# Antibody variants against a Dialister replication initiator protein A domain protein

An arginine on a strand of the target, a replication initiator protein A domain protein from Dialister, was contacted by both chains of the starting antibody Fv. Around it, the site took in further strand residues, helices and a loop.

Target sequence: MGGKARKPFPPWQSSRKDDGFNMLSNTLTHSEAFRCLSGKQKSLYLLCMQQLRAVMNPRKIYPSVDQVCRDDTFFLTFSTACNDGLYKVKSESTFRRDMAKLQEVGLIRCISNGKNRRIKSVYQMSSGWQAYKLENTLAK

Starting design: VH: QVQLVQSGAEVKKPGASVKVSCKASGYPFKALPIHWVRQAPGQGLEWMGYINPETGSTKYNEKFKGKATMTSDTSASTAYMELSSLRSDDTAVYYCARTATSNNALDYWGQGTTVTVSS VL: DIVMTQSPSTLSASVGDRVTITCKASQSVDNYLAWYQQKPGKAPKLLISDATKLASGVPSRFSGSGSGTEFTLTISSLQPDDFATYFCQQSLLDSSTFGQGTKLEIK

This is the structural model for those sequences.
């Protein structure tokens, strides 16, 4: 994001002048971490990125934690993933396995699991994918 | 081979400051946070805080706010922790450690830096 | 702040013994708990992450269990190399607290 006014989106990218967007760098998309993901898992990562733009009200819903509200944190529930159309309502185990894969390769981290407290889990975007090596993981 | 190599032992007088370095190798330095952990003689481990080298953001244990300052130099693949206004009870071994790639554990540790504060 | 309390503080055991060390959290830390081994003059070494996941290169005689507020590190058959101090660590929400440590001594 430079200090200059942003150019309009190309016609194939948006129907609005002031639309939001998500950036995917070439180093990320060409990384071993990203390459080892399935197509659905790549789509799930895009959905995670879109949650960073959602309005958050974390402290009224998620007490006991004062460090939840960061620019790099988000919530993503199975219900949200289904409403997005990425998962069917019977596929919760697949959704959780796919979220775990994004964590395994260092794209996101779960920093609070809300399941036992019946609150939303808190996830954080991670740079750890830069240290991920496919050969070390798959070979052993 | 991931390695964290810390600066050598320091002997300081009360009121001085000290800056400990932690040079990382074997992985992209900015990819993972660096934590600092203190251990006073004969005592347990005490978490001091972390720095995220990617963003420069830090989080401190409340006990060390105003006492410790964590910085990093991405071009040198080095994290720093500075202690100000040293007291004799700051005598300890100070460790750096990195966050694991896929979870929040500290999977690689530096060898430790002994800081001795005496008159 | 989450307080982590280990028991026992000191444990004497013989080679071949089964040893259990417990860590209690003052509130739930889910499974964000790690175990470390530290020998005198050395940096800590990660043994267990996420309460139960054995770290790379750690012998299978080490195991972790528990979730929420109570966690256990078990050494199934104690070896001479295992005499050390053991620490648990919680890492909920980017904050961290270590237990006070358990010193495992040769009987």
């Amino acid at each position: 994001m430079g200090g200059k006014a942003r150019k309009p989106f190309p016609p194939w990218q948006s129907s609005r002048k002031d639309d939001g967007f998500n950036m995917l760098s070439n180093t990320l998309t060409h990384s071993e971490a990203f390459r080892c993901l399935s197509g659905k898992q790549k789509s799930l990562y895009l959905l995670c990125m879109q949650q960073l733009r959602a309005v958050m009200n974390p402290r009224k819903i998620y007490p006991s934690v004062d460090q939840v509200c960061r620019d790099d944190t988000f919530f993503l529930t199975f219900s949200t993933a289904c409403n997005d159309g990425l998962y069917k309502v019977k596929s919760e185990s697949t959704f959780r396995r796919d979220m775990a894969k994004l964590q395994e390769v260092g794209l996101i981290r779960c920093i609070s699991n809300g399941k036992n407290r019946r609150i939303k889990s808190v996830y954080q975007m991670s740079s750890g994918w830069q240290a991920y090596k496919l050969e070390n993981t798959l070979a052993k | 081979q991931v390695q964290l190599v810390q600066s050598g032992a320091e002997v300081k007088k009360p009121g001085a400051s000290v800056k400990v370095s932690c040079k990382a190798s074997g992985y992209p330095f900015k990819a993972l946070p660096i934590h600092w952990v203190r251990q006073a003689p004969g005592q347990g481990l005490e978490w001091m805080g972390y720095i995220n080298p990617e963003t420069g953001s830090t989080k401190y244990n409340e006990k060390f706010k105003g006492k410790a300052t964590m910085t990093s130099d991405t071009s040198a693949s080095t994290a720093y922790m500075e202690l100000s206004s040293l007291r004799s009870d700051d005598t300890a071994v100070y460790y750096c450690a990195r966050t694991a790639t896929s979870n929040n554990a500290l999977d690689y540790w530096g060898q430790g830096t002994t800081v001795t504060v005496s008159s | 702040d989450i307080v982590m309390t280990q028991s026992p503080s000191t444990l004497s055991a013989s080679v071949g013994d089964r040893v259990t060390i417990t860590c209690k959290a003052s509130q739930s830390v889910d499974n964000y708990l790690a175990w470390y081994q530290q020998k005198p003059g050395k940096a800590p070494k990660l043994l267990i992450s996420d309460a139960t996941k054995l770290a790379s290169g750690v012998p299978s005689r080490f195991s972790g269990s528990g979730s929420g507020t109570e966690f256990t590190l078990t050494i199934s058959s104690l070896q001479p190399d295992d005499f050390a101090t053991y620490f648990c660590q919680q890492s909920l929400l980017d904050s961290s607290t270590f237990g006070q440590g358990t010193k495992l001594e040769i009987k």

All structures and binding effects here were computed, and confirming them would take experiments. Antibody residues carry H: (heavy) or L: (light), target residues have no prefix, and numbering is sequential along each chain. Each round was compared with the reference, the best design up to that point.

## Round 1: H: proline 28 to isoleucine

H:Pro28, in CDR-H1, rested against Gln130 and Ala131 of a target helix. Isoleucine in its place was predicted to impair binding, so proline stayed. The variant could not be placed reliably on the target, leaving no contacts to explain the loss.

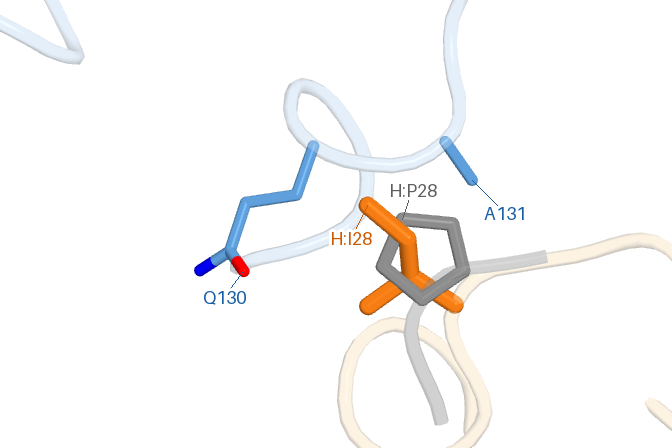
H: proline 28 to isoleucine, with the old side chain gray, the new one orange, and target residues Gln130 and Ala131 blue. Here and below, any dashes link polar atoms that lie close in one sampled model; the text follows the consensus of the predictions, so the two can differ.

## Round 2: H: glutamate 54 to glutamine

H:Glu54, in CDR-H2, only grazed Ser127 and Gln130. Glutamine was predicted to improve binding and entered the reference. It lay against Ser127 and hydrogen-bonded to Gln130, suggesting that a neutral amide, able to donate as well as accept hydrogen bonds, suited this uncharged patch. Elsewhere, the H:Ala31 backbone bonded to Ser127, L:Asp30 bonded to the Gly114 backbone, and L:Ser28 met Arg117.

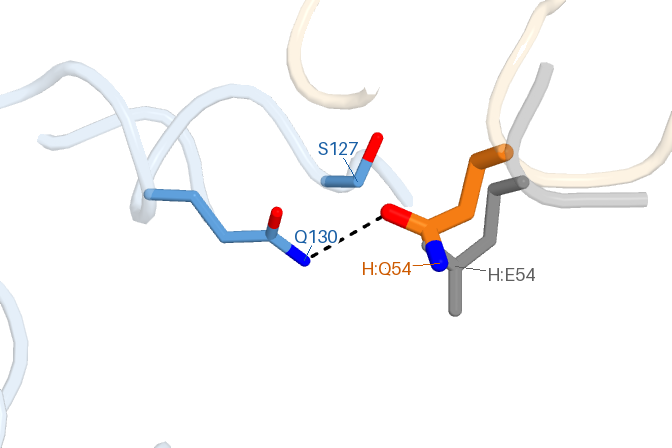
H: glutamate 54 to glutamine, with Ser127 and Gln130.

## Round 3: H: proline 28 to serine

In the new reference, H:Pro28 touched Ala131. A serine here was predicted to impair binding severely and was dropped. No dependable complex emerged; the more flexible residue may have loosened a loop that proline held in shape.

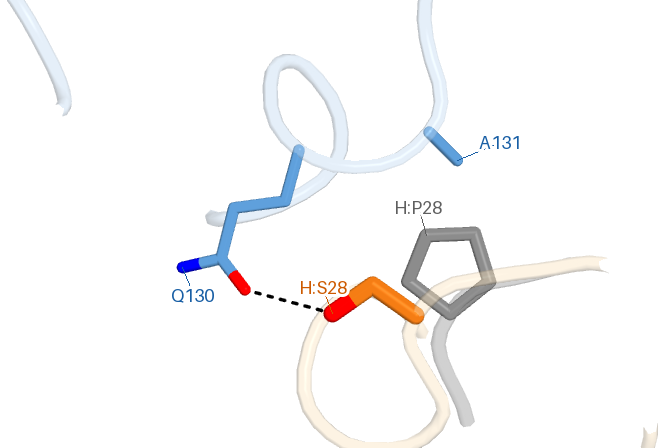
H: proline 28 to serine, beside Gln130 and Ala131.

## Round 4: H: serine 102 to lysine and L: leucine 92 to valine

H:Ser102 in CDR-H3 sat against Glu104, and L:Leu92 in CDR-L3 against Ser112. Together, lysine and valine greatly impaired predicted binding, and neither was kept. Although lysine could in principle pair with Glu104, the model found no convincing arrangement, and the two effects could not be separated.

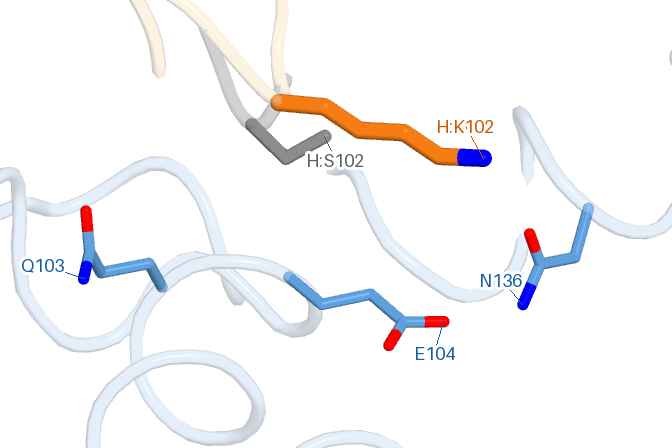
H: serine 102 to lysine, with Gln103, Glu104 and Asn136.

## Round 5: H: alanine 31 to leucine

H:Ala31 in CDR-H1 touched Gln130 and hydrogen-bonded through its backbone to Ser127 and Gly128. Leucine left predicted binding about the same, so the reference stood. It contacted Ser127 and Gln130 but lost both backbone bonds as the antibody shifted. Gains elsewhere, including a bond from H:Ser102 to the Glu104 backbone, apparently balanced the losses.

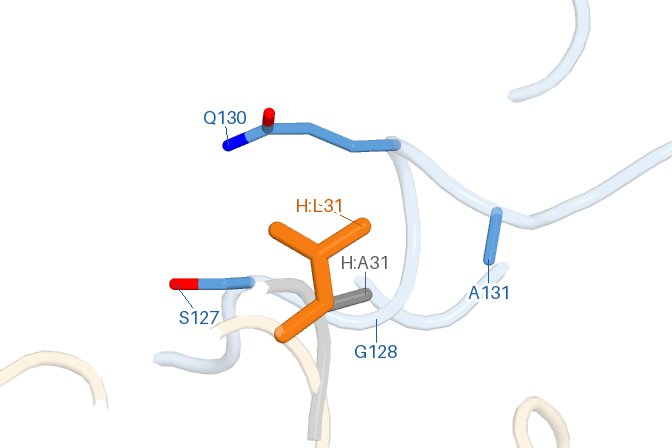
H: alanine 31 to leucine, with Ser127, Gly128 and Gln130.

## Round 6: H: proline 28 to phenylalanine

An aromatic side chain replaced the H:Pro28 ring that lay on Ala131. The prediction was a large impairment of binding, with no trustworthy placement, and proline remained. Branched, small polar and aromatic replacements had all fared poorly, which pointed to proline's backbone constraint more than to size or polarity.

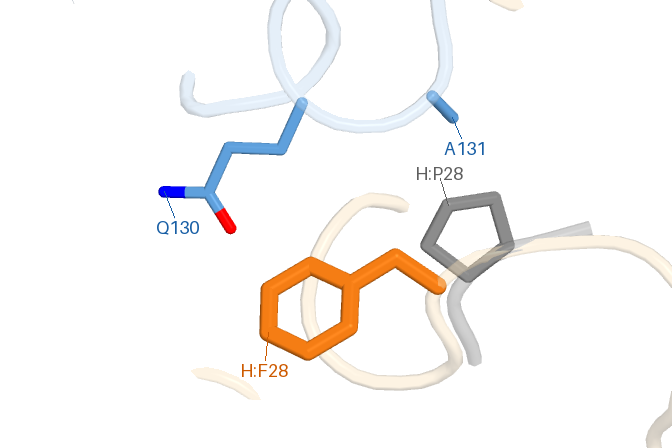
H: proline 28 to phenylalanine, near Gln130 and Ala131.

## Round 7: H: alanine 31 to threonine and H: asparagine 104 to tryptophan

H:Ala31 contacted Ser127, Gly128 and Gln130, while H:Asn104 in CDR-H3 hydrogen-bonded to Arg109 and the Cys110 backbone. Binding was predicted to be strongly impaired, and the pair was discarded. No reliable complex was obtained. Tryptophan probably could not reproduce the small amide's bonds, though threonine may also have contributed.

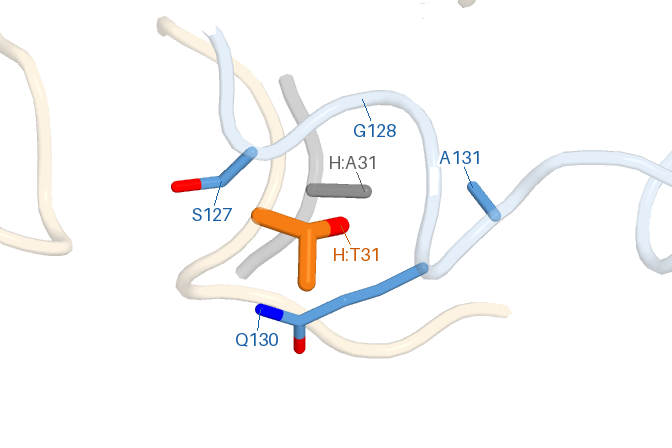
H: alanine 31 to threonine, with Ser127, Gly128 and Gln130.

## Round 8: H: threonine 101 to histidine and L: tyrosine 32 to tryptophan

H:Thr101 in CDR-H3 brushed Gln103, Gly106, Gly128 and Ala131. L:Tyr32 in CDR-L1 covered the strand from Cys110 to Asn113, bonding to the backbone at both ends. These edits were predicted to impair binding sharply and were set aside. The larger rings may have crowded the interface, but the modelled complex was too uncertain to implicate either.

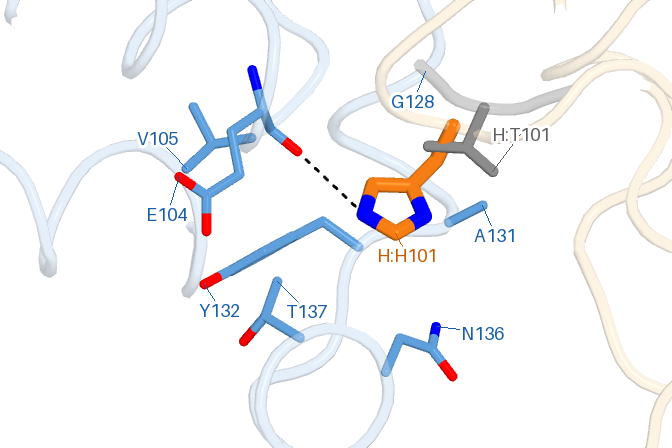
H: threonine 101 to histidine, with Glu104, Gly128, Ala131 and Tyr132.

## Round 9: L: serine 28 to glutamine

L:Ser28 in CDR-L1 leaned on Arg117. With glutamine, predicted binding was essentially unchanged, and serine was retained. The longer side chain made the same contact, so its reach seemed to add nothing. L:Asp30 lost its bond to Gly114 at little apparent cost.

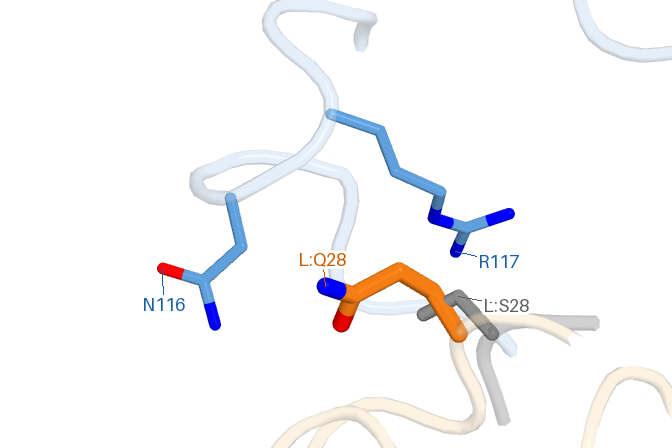
L: serine 28 to glutamine, beside Asn116 and Arg117.

## Round 10: H: leucine 32 to phenylalanine

H:Leu32 in CDR-H1 made only glancing contact with Gly128 and Ala131. Phenylalanine was predicted to impair binding greatly and was not kept. With no credible complex, the cause remained open; the rigid ring may have disturbed the loop's own packing.

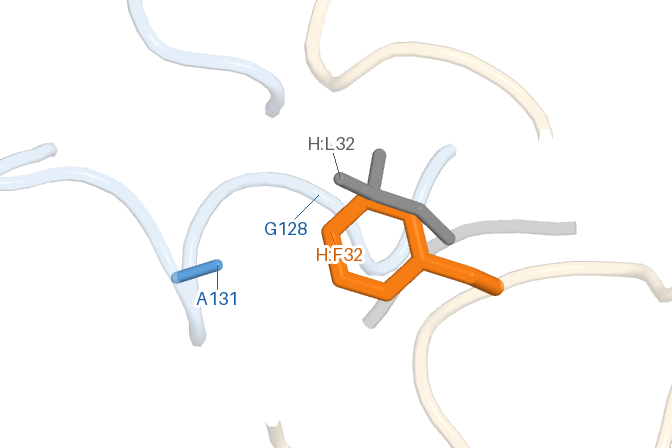
H: leucine 32 to phenylalanine, near Gly128 and Ala131.

## Round 11: L: leucine 92 to aspartate and L: aspartate 94 to serine

In CDR-L3, L:Leu92 touched Ser112, while L:Asp94 formed salt bridges with Arg70 and Arg109 and a hydrogen bond with Gln124. Moving the negative charge along the loop impaired predicted binding, and the reference held.

In a shifted complex, L:Asp92 kept the Ser112 contact and paired with Arg117, while L:Ser94 touched Ser112 and bonded backbone to backbone with Ile111. One new salt bridge plausibly failed to repay the two lost, although neither edit was tested alone.

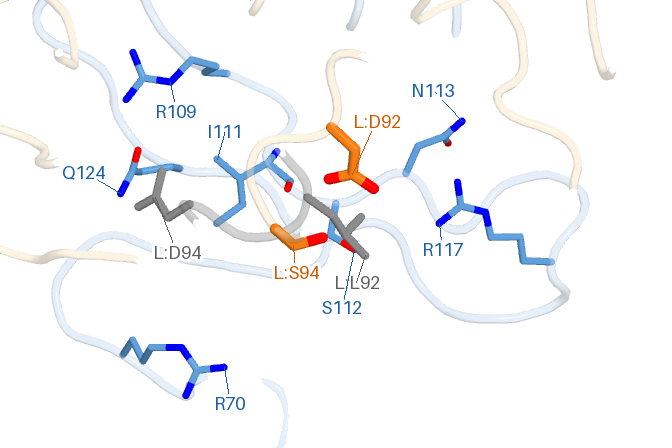
L: leucine 92 to aspartate and L: aspartate 94 to serine, with Arg70, Arg109, Ser112 and Arg117.

## Round 12: L: serine 28 to arginine and L: leucine 93 to phenylalanine

L:Ser28 contacted Arg117, and L:Leu93 in CDR-L3 lay on Ile111 and Ser112, sharing a backbone hydrogen bond with Ile111. The combination was predicted to impair binding and was dropped. As the antibody moved, L:Arg28 met Asn116, and L:Phe93 lost the backbone bond and scarcely reached the strand. Either a poorly fitting ring or repulsion between L:Arg28 and Arg117 could have been responsible.

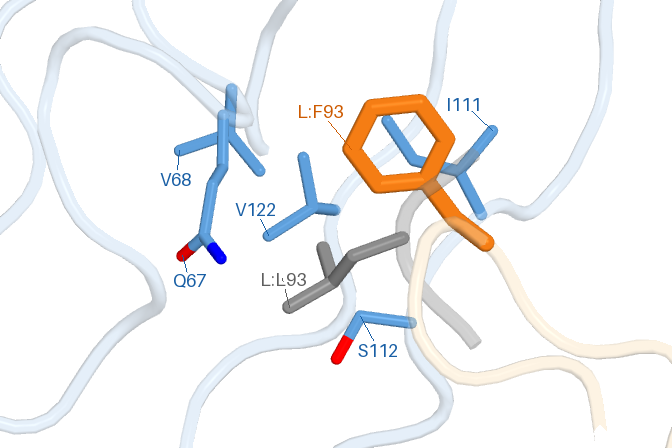
L: leucine 93 to phenylalanine, with Val68, Ile111 and Ser112.

## Round 13: H: threonine 101 to isoleucine

H:Thr101 had only marginal contact with Gln103, Gly106, Gly128 and Ala131. Predicted binding improved with isoleucine, and this variant became the reference. H:Ile101 settled on Ala131 and H:Leu32 on Gly128, although L:Asp30 lost its links to Gly114 and Arg117. Branched like threonine but larger and nonpolar, isoleucine probably filled the space beside these small helix residues better.

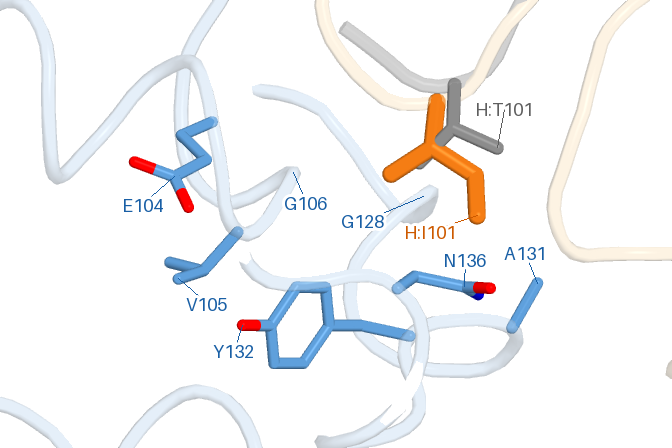
H: threonine 101 to isoleucine, with Gly106, Gly128, Ala131 and Tyr132.

## Round 14: H: lysine 30 to glutamine

H:Lys30 in CDR-H1 hardly reached Ser127 and Gln130. Glutamine made no appreciable difference to predicted binding and was not carried forward. It hydrogen-bonded to Gln130, and L:Asp30 regained its Arg117 salt bridge. Such polar contacts may have gained little over contact with water.

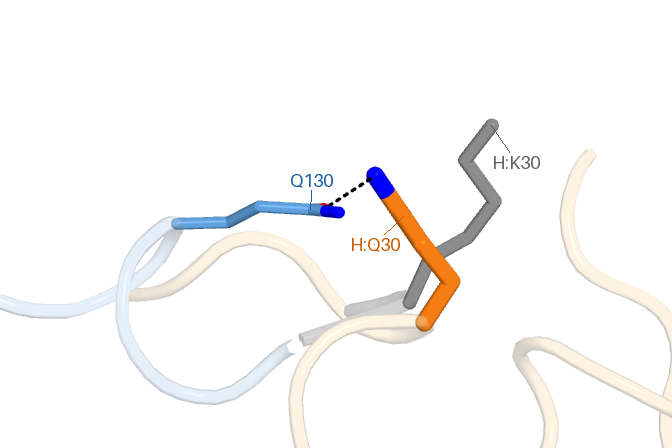
H: lysine 30 to glutamine, beside Gln130.

## Round 15: H: isoleucine 101 to tyrosine

H:Ile101 rested on Ala131. Exchanging it for tyrosine was predicted to impair binding, so isoleucine stayed. The ring met Gly128 and Tyr132 instead, while H:Leu32 lost Gly128 and H:Ala31 lost its bond to Ser127. Tyrosine's bulk seemed to displace CDR-H1, outweighing new polar contacts on the light chain.

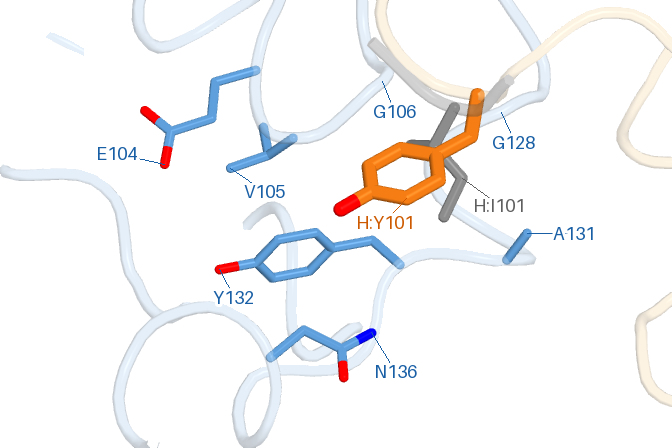
H: isoleucine 101 to tyrosine, with Gly128, Ala131 and Tyr132.

## Round 16: L: aspartate 94 to glutamate

In this reference, L:Asp94 formed a salt bridge with Arg70. Predicted binding held level with glutamate, and aspartate remained. L:Glu94 kept the bridge, touched Ile111 and hydrogen-bonded to Gln124, suggesting that charge mattered more here than length.

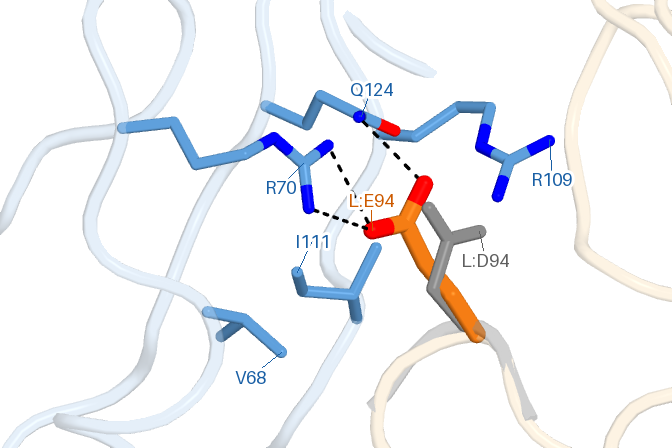
L: aspartate 94 to glutamate, with Arg70, Ile111 and Gln124.

## Round 17: H: threonine 99 to isoleucine and L: tyrosine 32 to leucine

H:Thr99 in CDR-H3 lay against Arg109, and L:Tyr32 spanned Cys110 to Asn113, hydrogen-bonding to the target backbone. The pair was predicted to improve binding, and both edits were kept.

H:Ile99 still contacted Arg109, whereas L:Leu32 touched only Ile111. L:Asp30 recovered its salt bridge with Arg117, and L:Leu93 reached Val65. The aliphatic side chains may have let neighbouring residues settle better, but the contacts did not fully explain the gain, and neither edit could be credited alone.

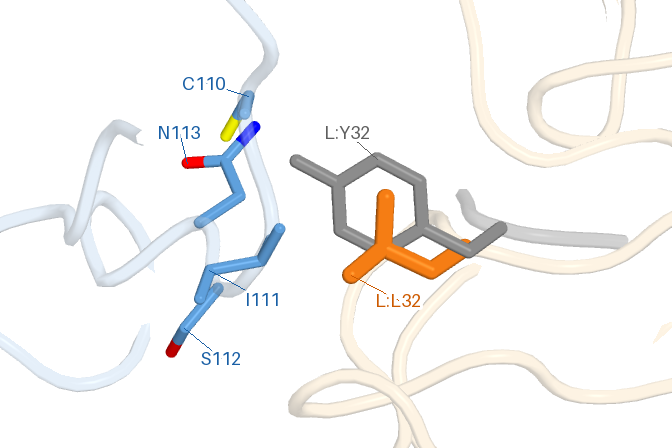
L: tyrosine 32 to leucine, with Cys110, Ile111, Ser112 and Asn113.

## The final design

The round 17 variant ranked best, with predicted binding greatly improved over the start. It carried H:Gln54, H:Ile99, H:Ile101 and L:Leu32, and its interface was modelled with confidence.

Final sequence: VH: QVQLVQSGAEVKKPGASVKVSCKASGYPFKALPIHWVRQAPGQGLEWMGYINPQTGSTKYNEKFKGKATMTSDTSASTAYMELSSLRSDDTAVYYCARIAISNNALDYWGQGTTVTVSS VL: DIVMTQSPSTLSASVGDRVTITCKASQSVDNLLAWYQQKPGKAPKLLISDATKLASGVPSRFSGSGSGTEFTLTISSLQPDDFATYFCQQSLLDSSTFGQGTKLEIK

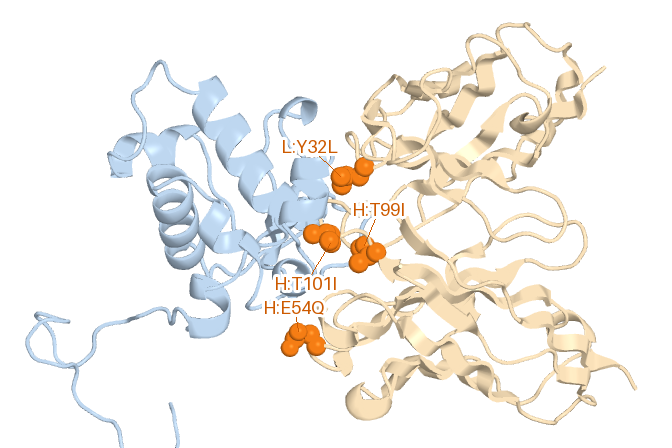
The final complex, with the target pale blue, the antibody pale orange, and side chains that differ from the start as orange spheres.

## What this target wants from a binder

Along the helix from Ser127 to Ala131, the predictions favored a close, uncharged fit: rigid H:Pro28, the amide of H:Gln54, and aliphatic H:Leu32 and H:Ile101. H:Ala31 supplied backbone hydrogen bonds, though leucine was tolerated there.

Along the strand from Arg109 to Asn113, the best-ranked design combined nonpolar contacts from H:Ile99, L:Leu32, L:Leu92 and L:Leu93 with hydrogen bonds to the target backbone from H:Asn104, L:Asp30 and the L:Leu93 main chain. Opposite Arg70, the predictions supported an acidic residue of either length at L:94.

The predictions argued against replacing H:Pro28 or putting aromatic rings at H:32 and H:101. Variants with larger rings at H:104, L:32 or L:93 also ranked lower, though each carried a second edit. More contacts were not enough in themselves, since added hydrogen bonds at H:30 and L:94 left predicted binding about where it was.